Designing a minibinder against a bacterial thioredoxin domain-containing protein

The target is a bacterial protein containing a thioredoxin domain. The site is made mostly of loops, with a few helical residues, and the binder is a 93-residue miniprotein. All structures and outcomes here are predicted by computer, and none has been measured.

Target sequence: MTTLNKGDKAPAFEIPENMEQNWKLADHVGHRNILLLFFPLAYSPTCHDEMCSMRDGFHEFQNLDAEIVAVSVDSPFVLNQWRKELELPFPLLSDFNKGVCQSYGVCYDTLGPLKGVAKRSAFVIDKSGTVQYAWVSEDPGKLPDVAAIKEVLNKLG

Starting binder sequence: MFLVSETEIEKYIVKVFGYEENGEIYNELEVLVFAKSDDASKNRPAMSFVYELEGLEYEDIEFLASFFGIDEDSVEEIYEAIKDAHEKFLENN

Backbone model:
Amino acid sequence: MTTLNKGDKAPAFEIPENMEQNWKLADHVGHRNILLLFFPLAYSPTCHDEMCSMRDGFHEFQNLDAEIVAVSVDSPFVLNQWRKELELPFPLLSDFNKGVCQSYGVCYDTLGPLKGVAKRSAFVIDKSGTVQYAWVSEDPGKLPDVAAIKEVLNKLG
Amino acid sequence: MFLVSETEIEKYIVKVFGYEENGEIYNELEVLVFAKSDDASKNRPAMSFVYELEGLEYEDIEFLASFFGIDEDSVEEIYEAIKDAHEKFLENN
């Protein structure tokens, strides 16, 4: 499993945004900085809190010229429903086949009976496609440091 | 995606889904557990996961229920609902 660090090129991916459309990283790199979040499982309490927090602070990330995208191994069906229920202004992407969490080095070996669920993590990808911040938690109950993320985004401009 | 079963238990509704692509049935089932409300149209998912048909044990459901904050007293009913759905899926596919 490869660990991504500051200075590494962000691995490319194209995965479902909803039942009909894919979201491709290469289409978004170069326009705004990207805050890429991974989370374990939709509908769990900690994931709920994280998504709601990002929704509530969404305007601040827009002001920092950052686009938010969040990824889990849940099906596109589940993520589409959850995004609507929480009224999230950013996409939830389905890594159902687990290729993205593997390429970013954030898959659990196991989380209980489940294999290949994404560890909660946060990556800031700059306009050149370079990782400028990487945080990966082994503890599914631990949330990203939003202040640290905003500080990184502010320095990138 | 197709519904395999829908089981109403005391506090939850357990739905189990299968997947098909190009005429082939996937070797995975998706479980959604809905918390009941006074209005059935307002039932909302409280637990969701996908598992491989190798099997799930009671202890696996205990873990997942704890992870999602599902009522501990409901674990046995949820396990039995999933087990019954699994058996129904295998009989039909």

Every swap is made in the binder. Each design is built on and compared with the baseline, the best design up to that point.

What happens on swapping tyrosine 12 to histidine and tyrosine 19 to histidine? Tyr12 has no lasting contact with the target, while Tyr19, in a loop, hydrogen-bonds to target Ser75 and rests against target Phe96.

Prediction: The design ranks higher and becomes the baseline. His12 stays clear of the target, and His19 keeps the Phe96 contact without the hydrogen bond. That bond seems dispensable, though the contacts do not explain the gain.

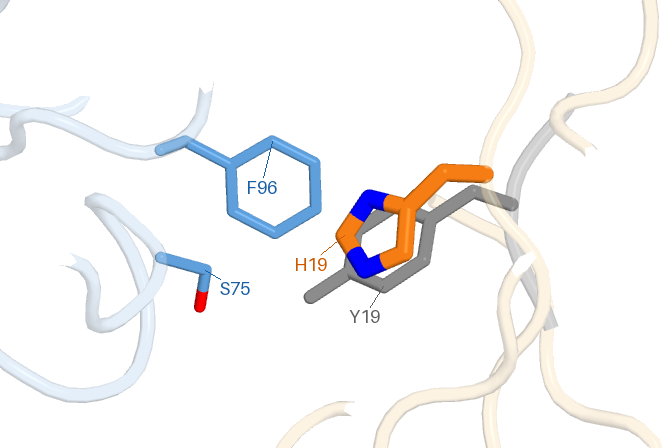
Tyrosine 19 to histidine near target Ser75 and Phe96, with the old side chain gray, the new one orange and target residues blue. Dashes in these pictures mark polar contacts in a single prediction; the description keeps to bonds found in a majority of the models.

How does the binder fare with leucine 56 to glutamine and phenylalanine 63 to glycine? Loop residue Leu56 touches target Pro113, and Phe63, on the first helix, lies across target Leu111, Gly112 and Pro113.

Prediction: It ranks far lower, with no reliable placement on the target. Losing the ring probably uncovers a nonpolar patch, and glycine can weaken a helix, but the polar glutamine may also contribute.

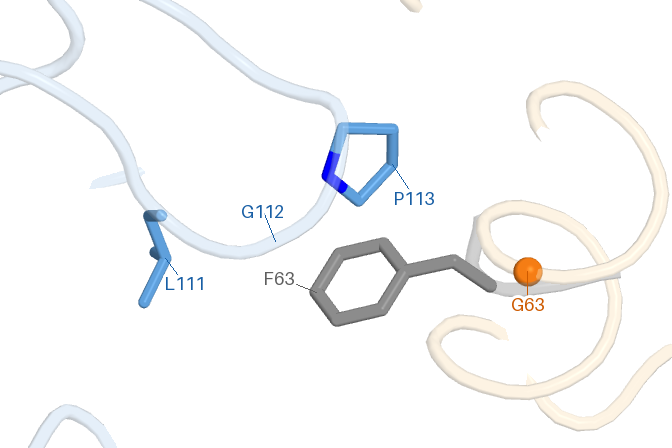
Phenylalanine 63 to glycine beside target Leu111, Gly112 and Pro113.

What about serine 48 to lysine with phenylalanine 49 to serine? Both sit on the fourth strand, Ser48 against target Val78 and Phe49 against target Leu114.

Prediction: The pair ranks far lower, and the binder's position becomes uncertain. A long, charged side chain and a small, polar one are plausibly both poor partners for these greasy residues.

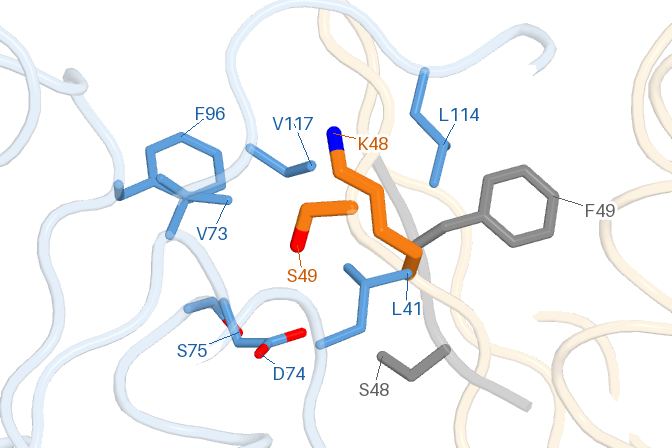
Serine 48 to lysine and phenylalanine 49 to serine, with target residues including Leu41, Asp74 and Leu114.

Suppose a design combines glutamate 30 to lysine, glutamate 54 to valine, leucine 56 to tyrosine and phenylalanine 63 to methionine. Glu30, on the third strand, hydrogen-bonds to target Ser75, Glu54 grazes target Lys115, and Leu56 and Phe63 share target Pro113. Where does it land?

Prediction: It ranks far lower and yields no dependable complex. Lysine cannot accept a hydrogen bond as glutamate does, and the cover over Pro113 changes shape, so several causes are possible.

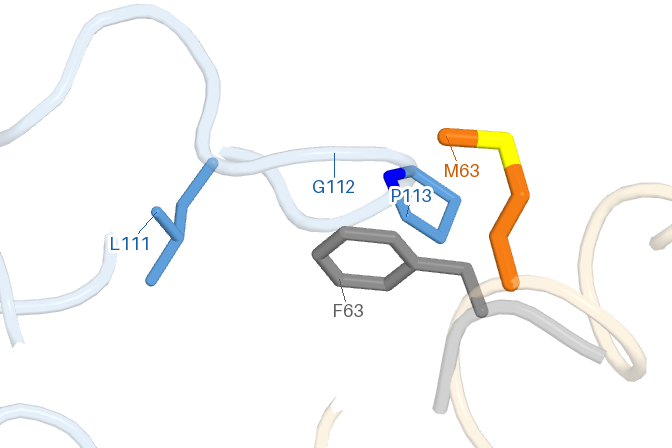
Phenylalanine 63 to methionine next to target Leu111, Gly112 and Pro113.

Does lysine 88 to isoleucine matter? Lys88 is on the second helix and makes no steady contact with the target.

Prediction: The ranking is about level, so the baseline stays. Ile88 is also away from the target, which likely explains the indifference.

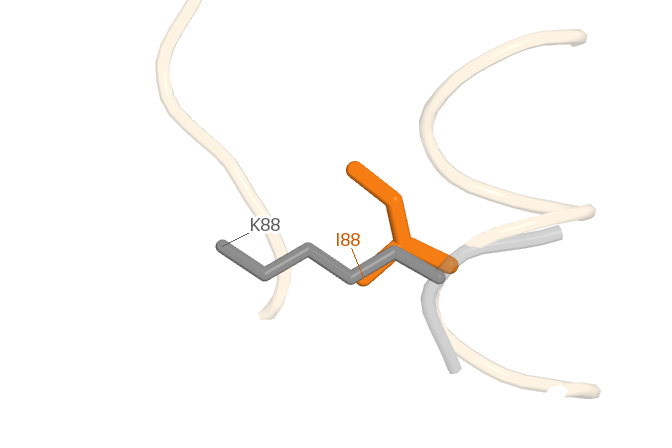
Lysine 88 to isoleucine, with no target residue near enough to draw.

What follows from glutamate 28 to glycine, glutamate 30 to aspartate, serine 48 to tyrosine and phenylalanine 49 to glutamate? On the target, Glu28 brushes Phe96 and Lys98, Glu30 bonds to Ser75, Ser48 meets Val78, and Phe49 meets Leu114.

Prediction: With no trustworthy binding position, this design ranks far lower. A charge facing Leu114 is one suspect, along with crowding by tyrosine, the shorter reach of aspartate and a strand loosened by glycine.

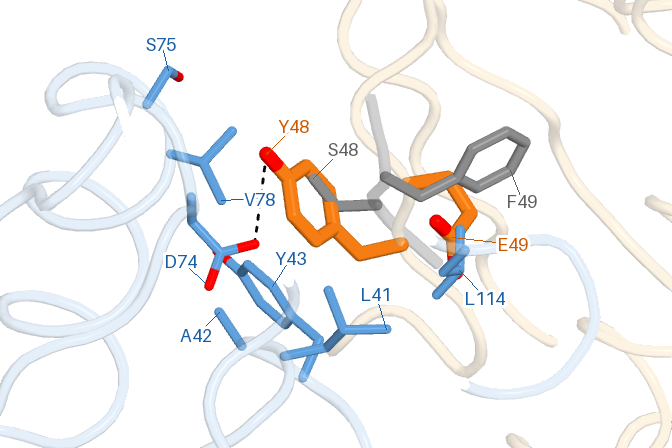
Serine 48 to tyrosine and phenylalanine 49 to glutamate, with target residues including Tyr43, Val78 and Leu114.

What does phenylalanine 67 to isoleucine do alone? Phe67 reaches from the first helix to target Leu41, Ser44, Leu111 and Pro140.

Prediction: The design ranks lower. Ile67 only skims target Ser44 and Pro45, although binder Glu30 gains contact with target Val78. The shorter, branched side chain apparently cannot fill the space as the ring does, so being hydrophobic seems not to be enough.

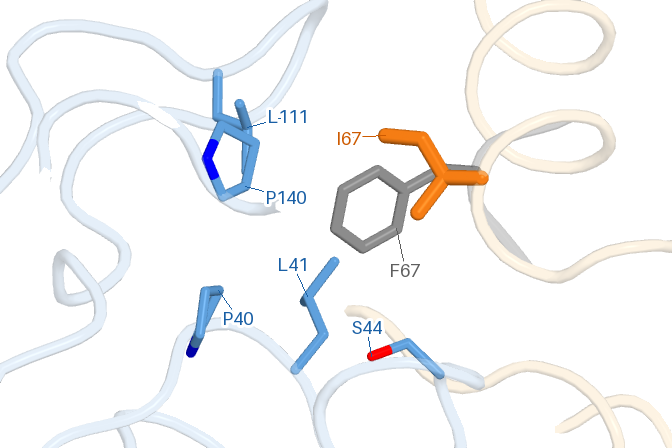
Phenylalanine 67 to isoleucine among target Leu41, Ser44, Leu111 and Pro140.

Consider loop swaps of tyrosine 26 to leucine, glutamate 54 to aspartate, glycine 69 to lysine and isoleucine 70 to valine. Tyr26 leans on target Phe96, Glu54 just reaches target Lys115, and the other two make no regular contact. How does this compare?

Prediction: It ranks higher, and all four swaps enter the baseline. Asp54 forms a salt bridge with target Lys115, and Lys69 settles against target Pro45. Leu26 only grazes Phe96, and Val70 stays off the target. The new charge pair and packing may outweigh the lost ring, though no swap is tested alone.

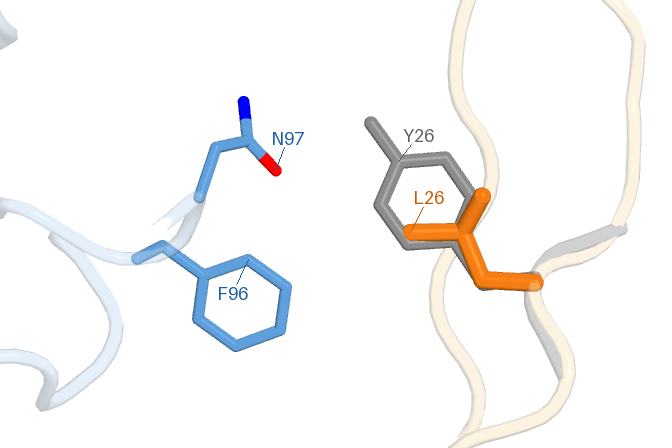
Tyrosine 26 to leucine near target Phe96 and Asn97.

What of glutamate 21 to glycine, aspartate 60 to valine, phenylalanine 67 to tyrosine and phenylalanine 68 to leucine? Glu21 lightly touches target Asn97. Along the first helix, Asp60 meets target Pro113, Phe67 sits between target Leu41 and Leu111, and Phe68 contacts target Leu41, Tyr43 and Ser44.

Prediction: The combination ranks far lower and has no well-defined position on the target. Tyrosine may push a hydroxyl into a snug, mostly nonpolar space while leucine covers less surface, but the four effects cannot be separated.

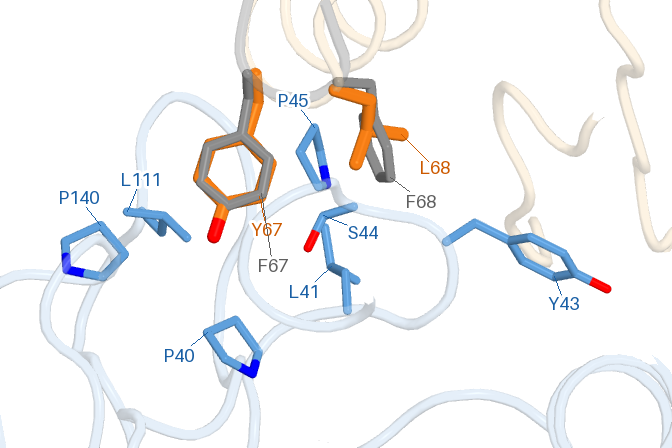
Phenylalanine 67 to tyrosine and phenylalanine 68 to leucine, with target residues including Leu41, Tyr43, Ser44 and Leu111.

Does isoleucine 9 to methionine make a difference? Ile9 lies in a loop, without sustained target contact.

Prediction: This design ranks higher, and Met9 is carried forward. It makes no sustained contact either, so the interface offers no explanation.

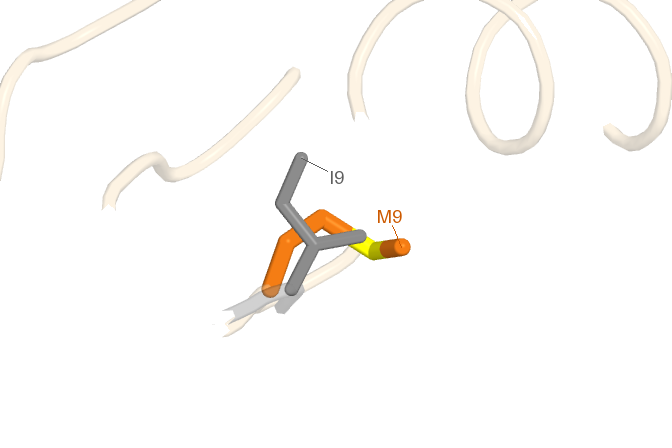
Isoleucine 9 to methionine, too far from the target for any of its residues to appear.

How about phenylalanine 17 to tyrosine? Phe17, on the second strand, has a glancing contact with target Phe77.

Prediction: It ranks about the same and is not kept. Tyr17 loses the contact, which probably contributes little.

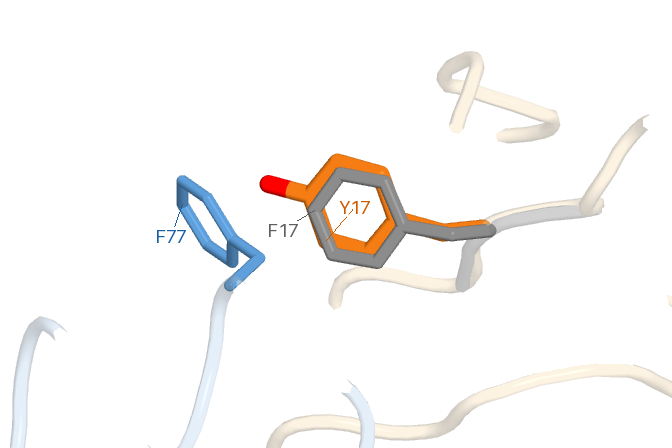
Phenylalanine 17 to tyrosine near target Phe77.

What results from methionine 1 to tyrosine, proline 45 to valine, alanine 46 to valine and serine 48 to phenylalanine? Met1 lies against target Phe77. Binder Pro45 rests on target Tyr43, which Ala46 brushes, and Ser48 lightly touches target Leu41, Ala42, Tyr43, Asp74 and Val78.

Prediction: The design ranks far lower, and no convincing complex emerges. Every larger residue tried at position 48 appears in a design that falls this way, suggesting limited room, though other swaps always accompany it.

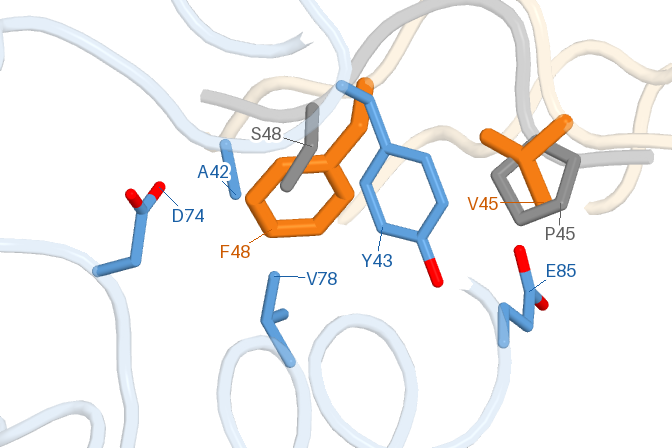
Serine 48 to phenylalanine and proline 45 to valine, with target residues including Tyr43, Asp74 and Val78.

Take glutamate 52 to aspartate, leucine 56 to valine, phenylalanine 67 to methionine and lysine 69 to arginine. On the target, Glu52 forms a salt bridge with Lys115, Leu56 touches Pro113, Phe67 spans Leu41, Ser44, Leu111 and Pro140, and Lys69 meets Pro45. How do these similar side chains do?

Prediction: They rank lower. Asp52 touches Lys115 without the salt bridge, Val56 loses Pro113, and Met67 holds only the two leucines, while Arg69 keeps its partner. Binder Glu28 gains a salt bridge to target Lys98 and binder Ser48 packs against target Tyr43, but these apparently do not offset the lost contacts.

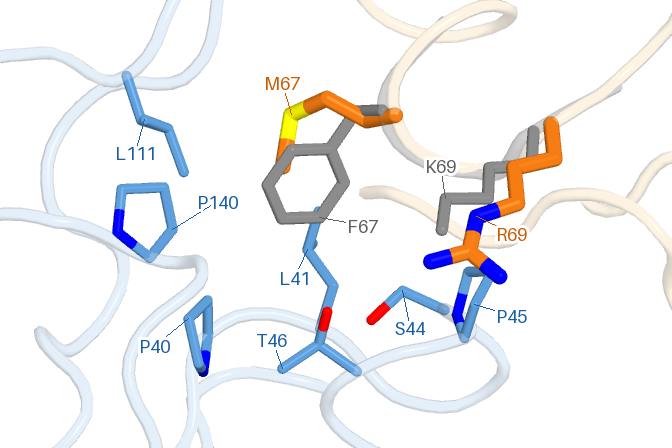
Phenylalanine 67 to methionine and lysine 69 to arginine, with target residues including Leu41, Pro45, Leu111 and Pro140.

What comes of glutamate 28 to valine, arginine 44 to proline, valine 50 to threonine and aspartate 84 to glutamate? Glu28 skims target Phe96 and Lys98, loop residue Arg44 skims target Glu85, Val50 lies on target Phe96, and Asp84 has no stable contact.

Prediction: The set ranks higher and forms the new baseline. Val28 and Thr50 both pack against Phe96, Pro44 and Ser48 settle on target Tyr43, and Glu84 remains away from the target. Binder Glu52 trades its salt bridge with target Lys115 for one with target Lys98. Closer packing on the two aromatic rings is a likely reason, though no single swap can be credited.

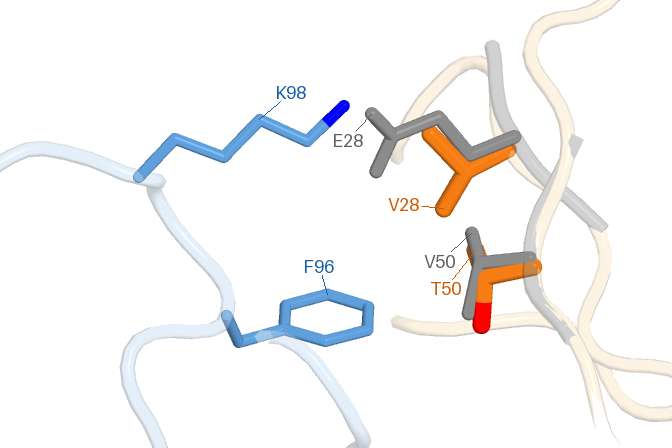
Valine 50 to threonine and glutamate 28 to valine beside target Phe96 and Lys98.

What is the effect of glutamate 30 to threonine with leucine 64 to phenylalanine? Glu30 hydrogen-bonds to target Ser75, and Leu64, on the first helix, sits against target Pro113 and Leu114.

Prediction: This pair ranks far lower. Thr30 loses the hydrogen bond and only brushes target Val78. Phe64 keeps both partners, but binder Phe49 leaves Leu114, and the salt bridges from binder Glu52 and Asp54 disappear. The bulkier ring may shift its neighbours, while threonine is probably too short to reach Ser75.

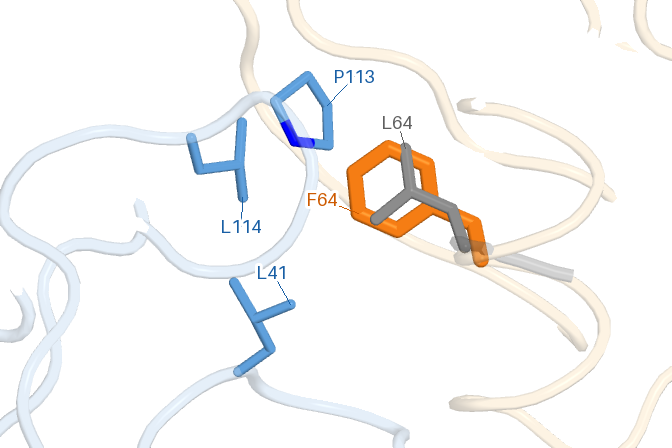
Leucine 64 to phenylalanine near target Leu41, Pro113 and Leu114.

Where do glutamate 21 to leucine, aspartate 60 to isoleucine, phenylalanine 63 to asparagine and phenylalanine 68 to glutamate leave the binder? On the target, Glu21 grazes Asn97, Asp60 and Phe63 meet Pro113, and Phe68 covers Leu41, Tyr43 and Ser44.

Prediction: The design ranks far lower and cannot be placed with confidence. Replacing two rings with polar or charged groups probably strips away much of the helix's hydrophobic packing.

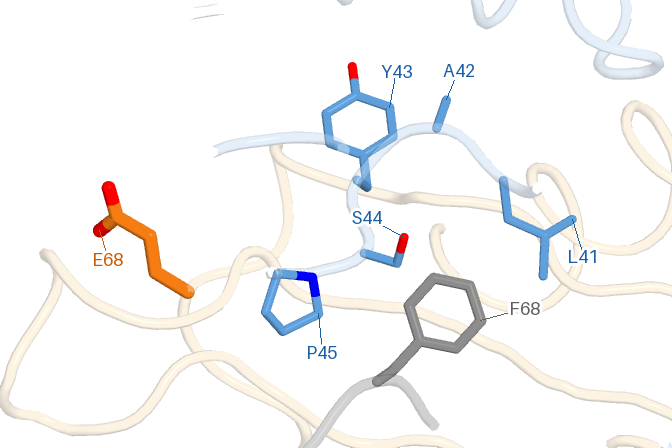
Phenylalanine 68 to glutamate, laid onto the earlier design's pose, with target residues including Leu41, Tyr43 and Ser44.

The best design overall is the baseline reached with Val28, Pro44, Thr50 and Glu84, which also carries Met9, His12, His19, Leu26, Asp54, Lys69 and Val70. It ranks far higher than the start, and its interface is predicted with confidence.

Final binder sequence: MFLVSETEMEKHIVKVFGHEENGEILNVLEVLVFAKSDDASKNPPAMSFTYELDGLEYEDIEFLASFFKVDEDSVEEIYEAIKEAHEKFLENN

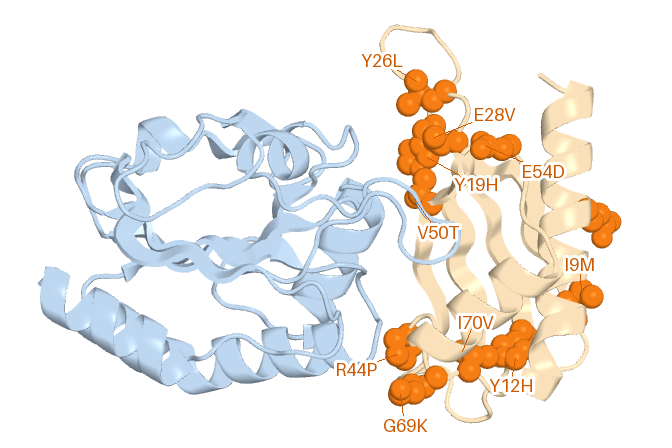
The final complex, with the target pale blue, the binder pale orange and side chains that differ from the start as orange spheres.

The predictions favor a hydrophobic binder face over target Leu41, Tyr43 and Leu111 to Leu114, with phenylalanine at binder positions 49, 63, 67 and 68 and leucine at 56 and 64. Phe67 has the clearest support, since it is the only one of these swapped alone. Around that core, they favor compact side chains: binder Val28, Thr50 and His19 on target Phe96, and binder Pro44, Pro45 and Ser48 on target Tyr43. They also favor acidic binder residues facing polar target partners, with Glu30 at Ser75, Glu52 at Lys98 and Asp54 at Lys115.

Judging mostly from combined swaps, the changes to avoid are shrinking those four phenylalanines or making them polar, adding bulk at binder positions 48 or 64, and shortening Glu30 or reversing its charge.